Interviewer: The target is a DUF86 domain-containing protein from Rhodospirillales.

Target sequence: MTFKDWRVRIEDMIEAIERIRRYTDGMDERRFVADDRTVDAVIRNLEIVGEAAKRVPSQVAERHPDIPWSRMTEMRNILVHEYHSVDPSIVFDTARRDLPPLLGPLKSLLAEKNGNGNGG

Starting nanobody sequence: DVQLVESGGGLVQPGGSLRLSCAASGFTFSDYSMGWFRQAPGKEREFIGAIKAKTGSTFYAVSVKGRFTISRDNSKNTLYLQMNSLRPEDTAVYYCAATQFILNFKAEYFDYWGQGTLVTVSS

Predicted complex (target, then binder):
């Protein structure tokens, strides 16, 4: 995978996290758990985050250990294979507390100038 | 070598209270989400509640919500379960468990387990 290819994955992660923030804006847990449409939309975007994280090259991921790459990949695996056992309260907590702090590091990663874009 | 050791089980009358402890060693306790499960004779292991590592958010099974409280003390590497308003159906072996990531409460997603402590609620 090239640096151009992984930048698209990072952009996908940022966009998905920002959609999750918008979808859950102004909600508390009780309202979220009762809103099946919003729960499903958030879960779909969590799957996008995890799939994109899985496709980032290890060389890039190793330079940014503050981003939980393997945990996001595991998140996607649970959501795809065990969807019916996923607790919407935990989904809300993940969406509102675990993911927003990642936006800064992910945006900084995109802002890095590095020379690998030509090696693709 | 990871160890989880439960204590505080015993015999208690209905309506009584108990506090269970789970002492942890062999891993960075503050990085792990912790859970309590129980198993009555002849039944499957049942999720009781969990507490997330980073946020400290707590989650409870419907059967215990409002009666049981999970807490942790990272300075002592200890997980707690305060059990109030105990009922005969709460009789079980109680297990603590640890995982680095939770999106569901299935036992198979917990990496480390204690040996359990018996709680008997007399009838």
């Amino acid at each position: 995978m090239t640096f151009k290819d992984w930048r698209v994955r990072i952009e996908d992660m940022i966009e998905a996290i920002e959609r999750i923030r918008r979808y859950t804006d102004g909600m508390d847990e009780r309202r979220f758990v009762a809103d099946d449409r919003t729960v499903d939309a958030v879960i779909r975007n969590l799957e996008i985050v995890g799939e994109a994280a899985k496709r980032v090259p290890s060389q890039v991921a190793e330079r940014h250990p503050d981003i939980p790459w393997s945990r996001m990949t595991e998140m996607r695996n649970i959501l795809v294979h065990e969807y019916h056992s996923v607790d919407p309260s935990i989904v809300f907590d993940t969406a509102r507390r675990d993911l927003p702090p990642l936006l800064g590091p992910l945006k900084s990663l995109l802002a890095e100038k590095n020379g690998n874009g030509n090696g693709g | 070598d990871v160890q989880l050791v439960e204590s505080g089980g015993g015999l208690v009358q209905p309506g009584g209270s108990l506090r269970l402890s789970c002492a942890a060693s062999g891993f960075t306790f503050s990085d792990y989400s912790m859970g309590w499960f129980r198993q009555a004779p002849g039944k499957e292991r049942e999720f009781i509640g969990a507490i997330k590592a980073k946020t400290g958010s707590t989650f409870y099974a419907v059967s215990v919500k409002g009666r049981f409280t999970i807490s942790r003390d990272n300075s002592k590497n200890t997980l707690y379960l305060q059990m109030n308003s105990l009922r005969p159906e709460d009789t079980a072996v109680y297990y603590c468990a640890a995982t680095q990531f939770i999106l569901n409460f299935k036992a198979e997603y917990f990496d480390y387990w204690g040996q359990g402590t018996l709680v008997t609620v007399s009838s």

Designer: All structures and binding outcomes here are computed predictions, not measurements.

Interviewer: The first trial changes the binder's asparagine 104 to arginine. What does the asparagine touch?

Designer: It rests against and hydrogen-bonds to target Ser85. The variant scores below the start, which remains the reference. Arginine cannot be placed reliably, so the cause is unclear.

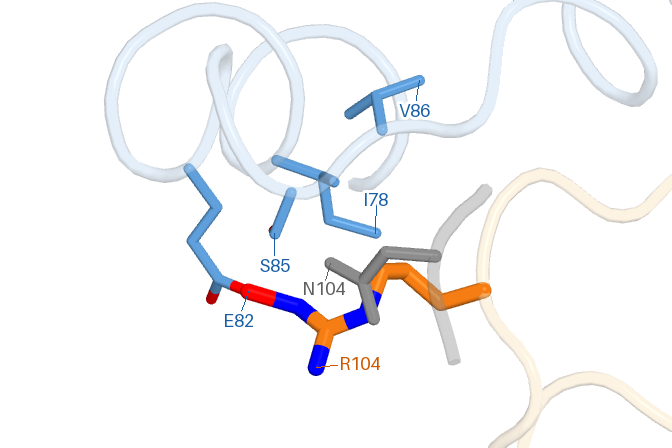
Asparagine 104 (gray) to arginine (orange), with target Glu82, Ser85 and Val86 in blue. The close-ups each come from a single predicted structure, whose polar contacts are dashed; the discussion ignores those that don't recur across predictions.

Interviewer: What about binder phenylalanine 105 to arginine?

Designer: The ring lies against target Asp87 and Ile90. Computed binding goes up sharply, making this the reference. Arginine forms a salt bridge with Asp87, and that charge pairing probably explains the gain. Binder Ile102 and Leu103 also pick up target Ile90 and Val91, respectively.

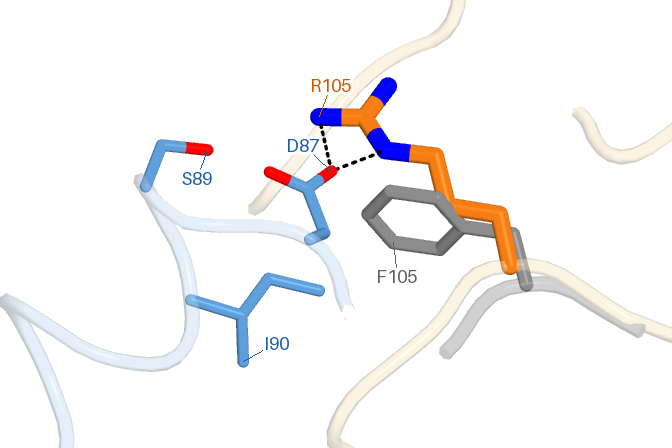
Phenylalanine 105 to arginine, beside target Asp87 and Ile90.

Interviewer: And binder glutamine 100 to aspartate?

Designer: Glutamine hydrogen-bonds to target Ser70 and has a backbone hydrogen bond with target Arg71. The mutation is computed to be unfavorable. Only the backbone bond survives, perhaps because aspartate is too short to reach the serine.

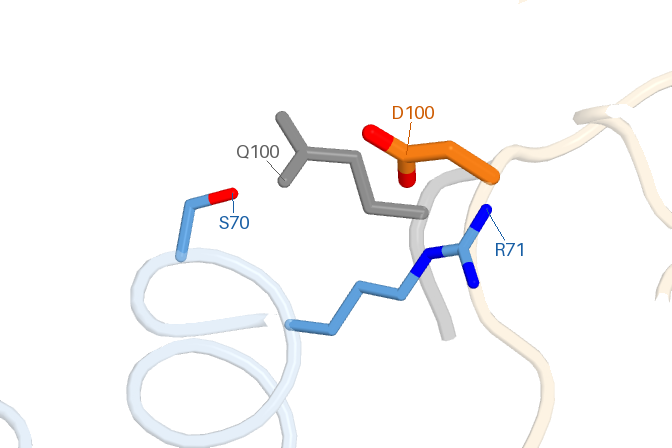
Glutamine 100 to aspartate, with target Ser70 and Arg71.

Interviewer: How does binder phenylalanine 101 to tryptophan fare?

Designer: Phenylalanine sits among target Arg71, Met75 and Thr94. The variant is a poorer predicted binder. Tryptophan keeps those neighbors, but binder Leu103 loses target Val91, suggesting that the larger ring disturbs nearby packing.

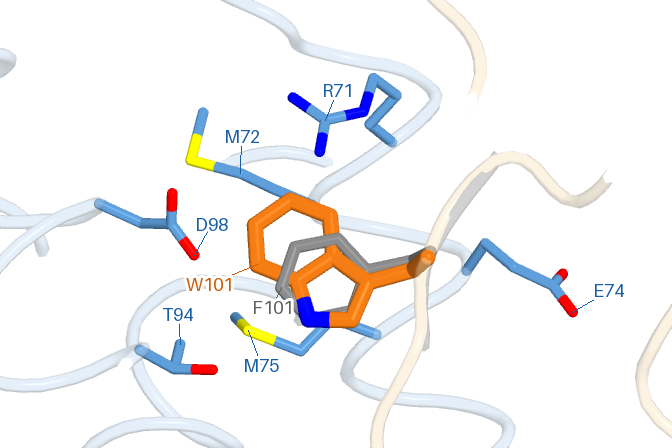
Phenylalanine 101 to tryptophan, among target Arg71, Met75 and Thr94.

Interviewer: Suppose we change binder arginine 105 to asparagine.

Designer: Arginine supplies the salt bridge to target Asp87. This trial scores far below the reference. No dependable pose emerges, but a neutral amide cannot form that bridge, which is a plausible cause.

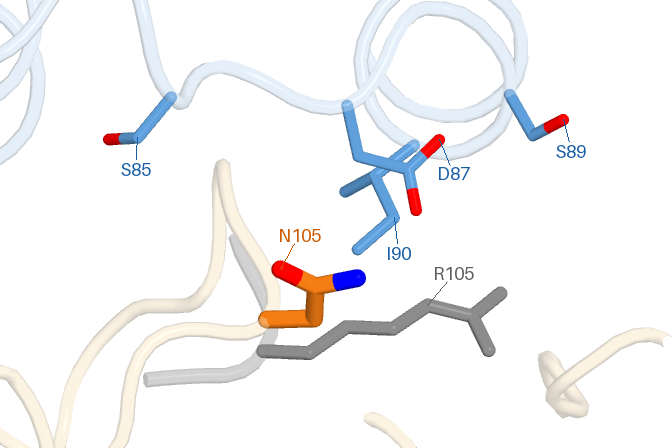
Arginine 105 to asparagine, near target Asp87 and Ile90.

Interviewer: What happens with binder tyrosine 109 to threonine?

Designer: Tyrosine leans on target Ile78 and Glu82, hydrogen-bonding to the latter. The variant is superior by the score and becomes the reference. Threonine touches only Glu82, while binder Gln100 gains contact with target Glu74, and binder Asn104 with target Ser85. A smaller side chain may let the CDR3 loop settle closer.

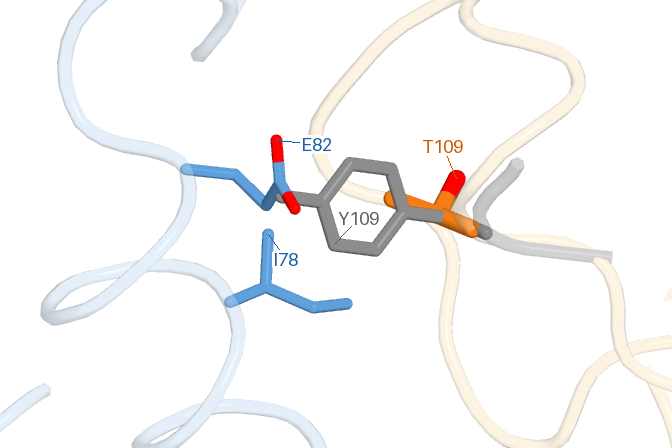
Tyrosine 109 to threonine, with target Ile78 and Glu82.

Interviewer: And binder lysine 106 to histidine?

Designer: Lysine lies against target Ser85. Computed binding goes down steeply. Histidine keeps that contact, but binder Gln100 loses target Ser70 and Glu74, and binder Thr55 loses target Asp98. The rigid ring may shift how the nanobody sits.

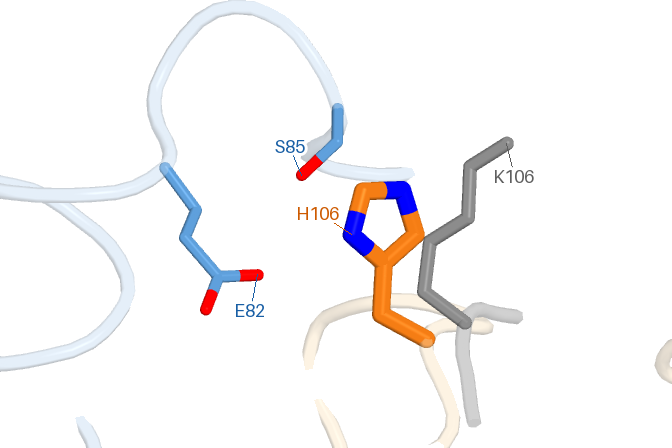
Lysine 106 to histidine, near target Glu82 and Ser85.

Interviewer: What does binder phenylalanine 101 to histidine do?

Designer: The phenyl ring now contacts target Arg71, Glu74, Met75 and Thr94. The mutation is computed to be strongly unfavorable. Histidine's placement is uncertain, though a smaller, polar ring probably suits the methionine less well.

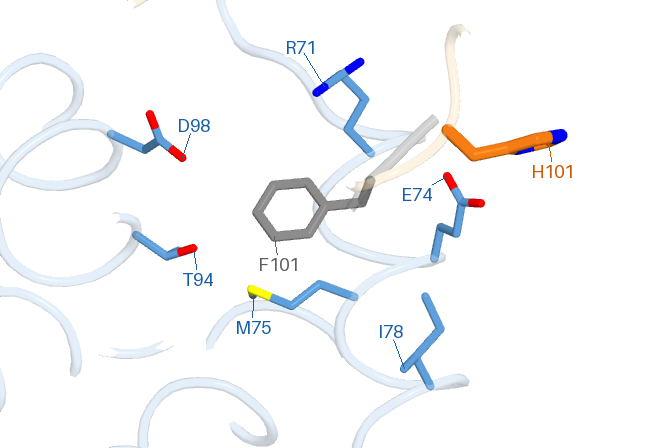
Phenylalanine 101 to histidine, among target Arg71, Glu74, Met75 and Thr94.

Interviewer: How about binder lysine 106 to threonine?

Designer: Again, lysine touches target Ser85. The score is essentially unchanged, so lysine stays. Threonine only grazes the serine, while binder Thr109 gains target Ile78. Apparently this position can do without a positive charge.

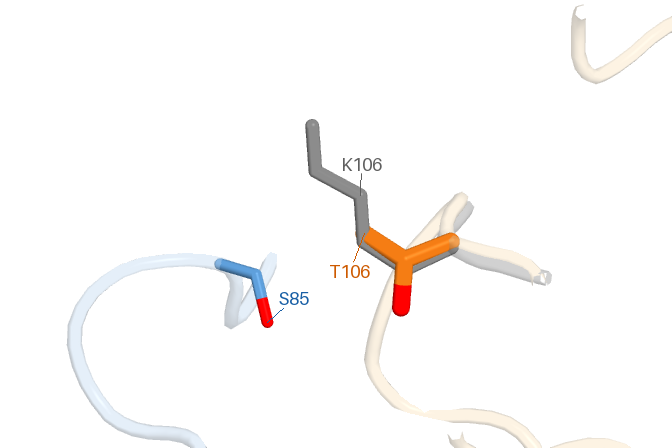
Lysine 106 to threonine, beside target Ser85.

Interviewer: What comes of binder leucine 103 to histidine?

Designer: Leucine nestles among target Met75, Ile78, Leu79 and Val91, with a main-chain hydrogen bond to target Asp87. The variant is a much poorer predicted binder. Histidine keeps that bond and Ile78, but trades the other contacts for target Val86 and Glu82, hydrogen-bonding to the glutamate. The new polar bond seemingly cannot repay the lost hydrophobic packing.

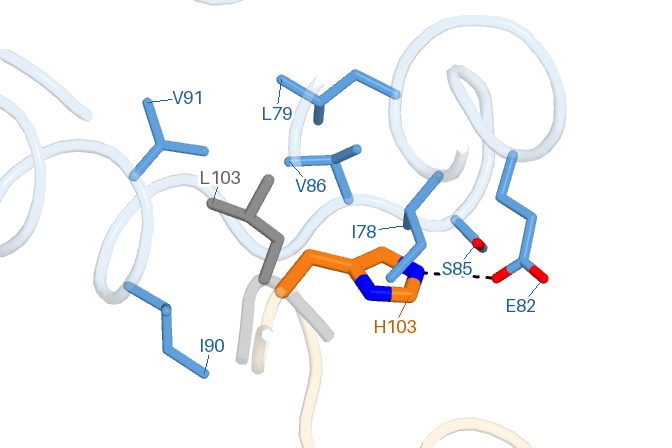
Leucine 103 to histidine, with target Ile78, Leu79, Glu82, Val86 and Val91.

Interviewer: In the binder's CDR2, what about serine 57 to arginine?

Designer: Serine hydrogen-bonds to target Asp93. The variant is far inferior by the score. Arginine makes salt bridges with target Glu29 and Asp93 but comes close to target Arg97, where repulsion or crowding may outweigh them.

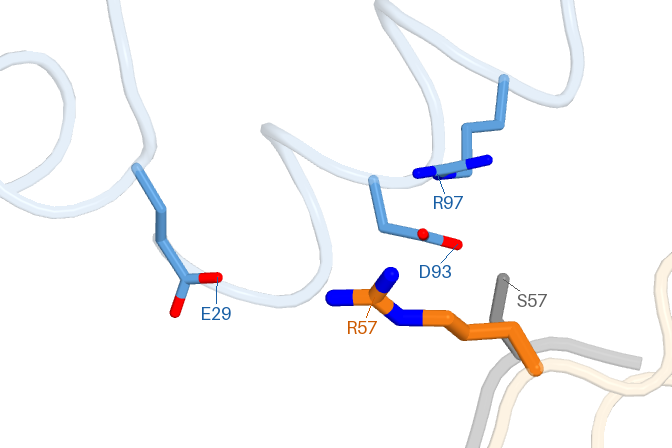
Serine 57 to arginine, with target Glu29, Asp93 and Arg97.

Interviewer: And binder asparagine 104 to threonine?

Designer: Asparagine touches and hydrogen-bonds to target Ser85. Computed binding goes up, and this becomes the reference. Threonine gives up the hydrogen bond but fits against target Ser85 and Val86. Its compact, branched shape and methyl group probably suit this target loop.

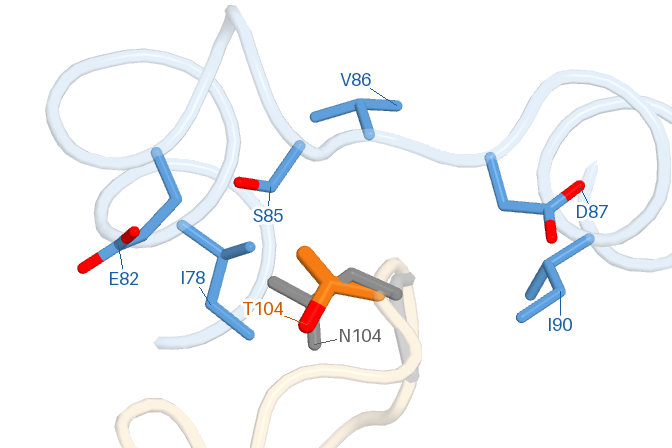
Asparagine 104 to threonine, beside target Ser85 and Val86.

Interviewer: How does binder phenylalanine 101 to arginine compare?

Designer: Phenylalanine still sits among target Arg71, Glu74, Met75 and Thr94. The trial scores far below the reference. Its contacts cannot be read with confidence, but replacing a hydrophobic ring with a positive charge beside Arg71 is plausibly costly.

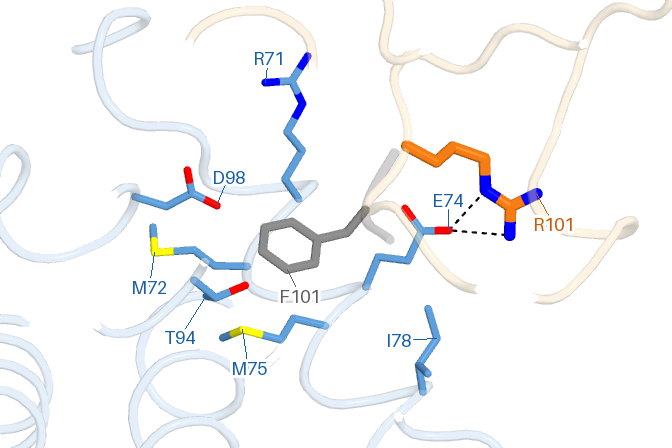
Phenylalanine 101 to arginine, among target Arg71, Glu74, Met75 and Thr94.

Interviewer: Take binder phenylalanine 59 to glutamate.

Designer: That ring covers target Ile90 and Asp93. Computed binding goes down a long way. The resulting pose is unreliable, although glutamate would be expected to repel the aspartate and shield the isoleucine poorly.

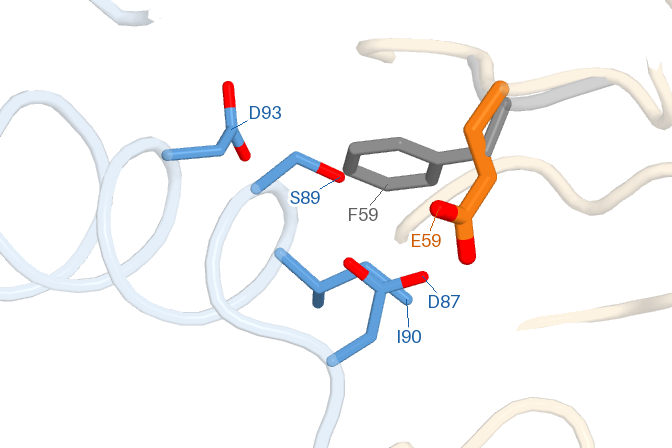
Phenylalanine 59 to glutamate, laid onto the earlier design's pose, near target Ile90 and Asp93.

Interviewer: What about binder isoleucine 102 to valine?

Designer: Isoleucine contacts target Ile90. The variant scores about level with the reference, which is kept. Valine reaches the same residue, so the extra carbon appears dispensable.

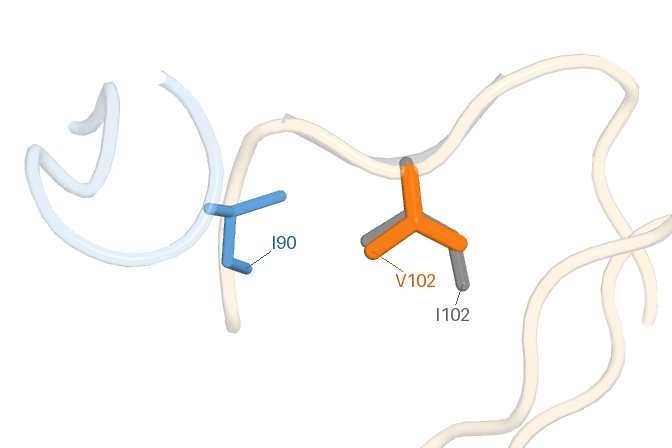
Isoleucine 102 to valine, beside target Ile90.

Interviewer: And binder arginine 105 to lysine?

Designer: Arginine pairs with target Asp87. Computed binding holds roughly steady, and arginine stays. Lysine preserves the salt bridge and lies along target Asp87 and Ile90, suggesting that positive charge matters more than which group carries it.

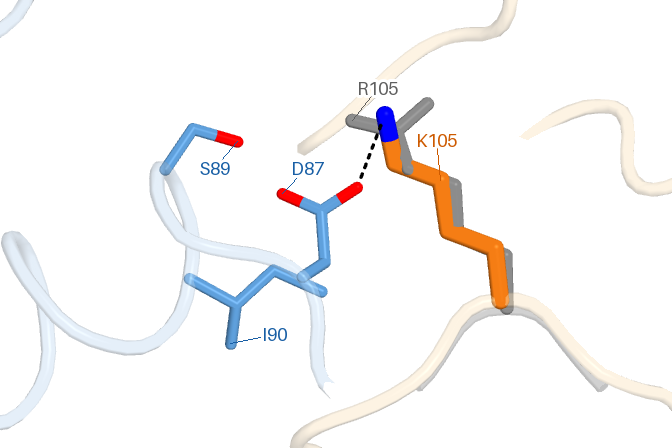
Arginine 105 to lysine, with target Asp87 and Ile90.

Interviewer: What does binder serine 57 to arginine do in the current reference?

Designer: Serine now hydrogen-bonds to both target Asp93 and Arg97. The mutation is again computed to be strongly unfavorable. Arginine bridges to target Glu29 and Asp93 but approaches Arg97, which loses its backbone hydrogen bond with binder Thr55. Charge repulsion and bulk remain the likely causes.

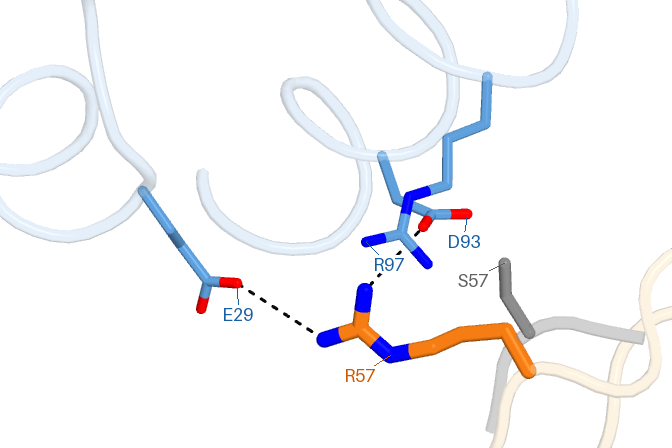
Serine 57 to arginine, near target Glu29, Asp93 and Arg97.

Interviewer: Which design ranks highest overall?

Designer: The one combining phenylalanine 105 to arginine, tyrosine 109 to threonine and asparagine 104 to threonine. It scores far above the start, and its interface is modeled with confidence.

Final sequence: DVQLVESGGGLVQPGGSLRLSCAASGFTFSDYSMGWFRQAPGKEREFIGAIKAKTGSTFYAVSVKGRFTISRDNSKNTLYLQMNSLRPEDTAVYYCAATQFILTRKAETFDYWGQGTLVTVSS

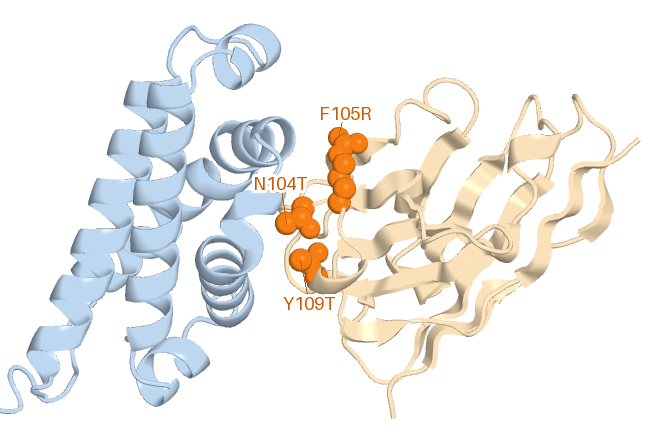
The final complex, with the target pale blue, the binder pale orange and side chains that differ from the start as orange spheres.

Interviewer: So what does this target want from a binder?

Designer: The predictions favor a hydrophobic center against the target's helices. Binder Phe101 and Leu103 cover the patch around target Met75, while binder Phe59 and an isoleucine or valine at 102 cover target Ile90.

Around that center, they favor arginine or lysine at binder position 105, facing target Asp87, and compact threonines at 104 and 109. Binder Ser57 and Gln100 supply hydrogen bonds, and position 106 accepts lysine or threonine. Binder Lys52 forms salt bridges with target Asp93 and Asp98, though no trial tests its contribution.

On the binder, the predictions argue against polar or oversized replacements at 101, histidine at 103 or 106, acids at 59 or 100, a neutral residue at 105, and arginine at 57 or 104. A new salt bridge appears to help only where the side chain also suits its other neighbors.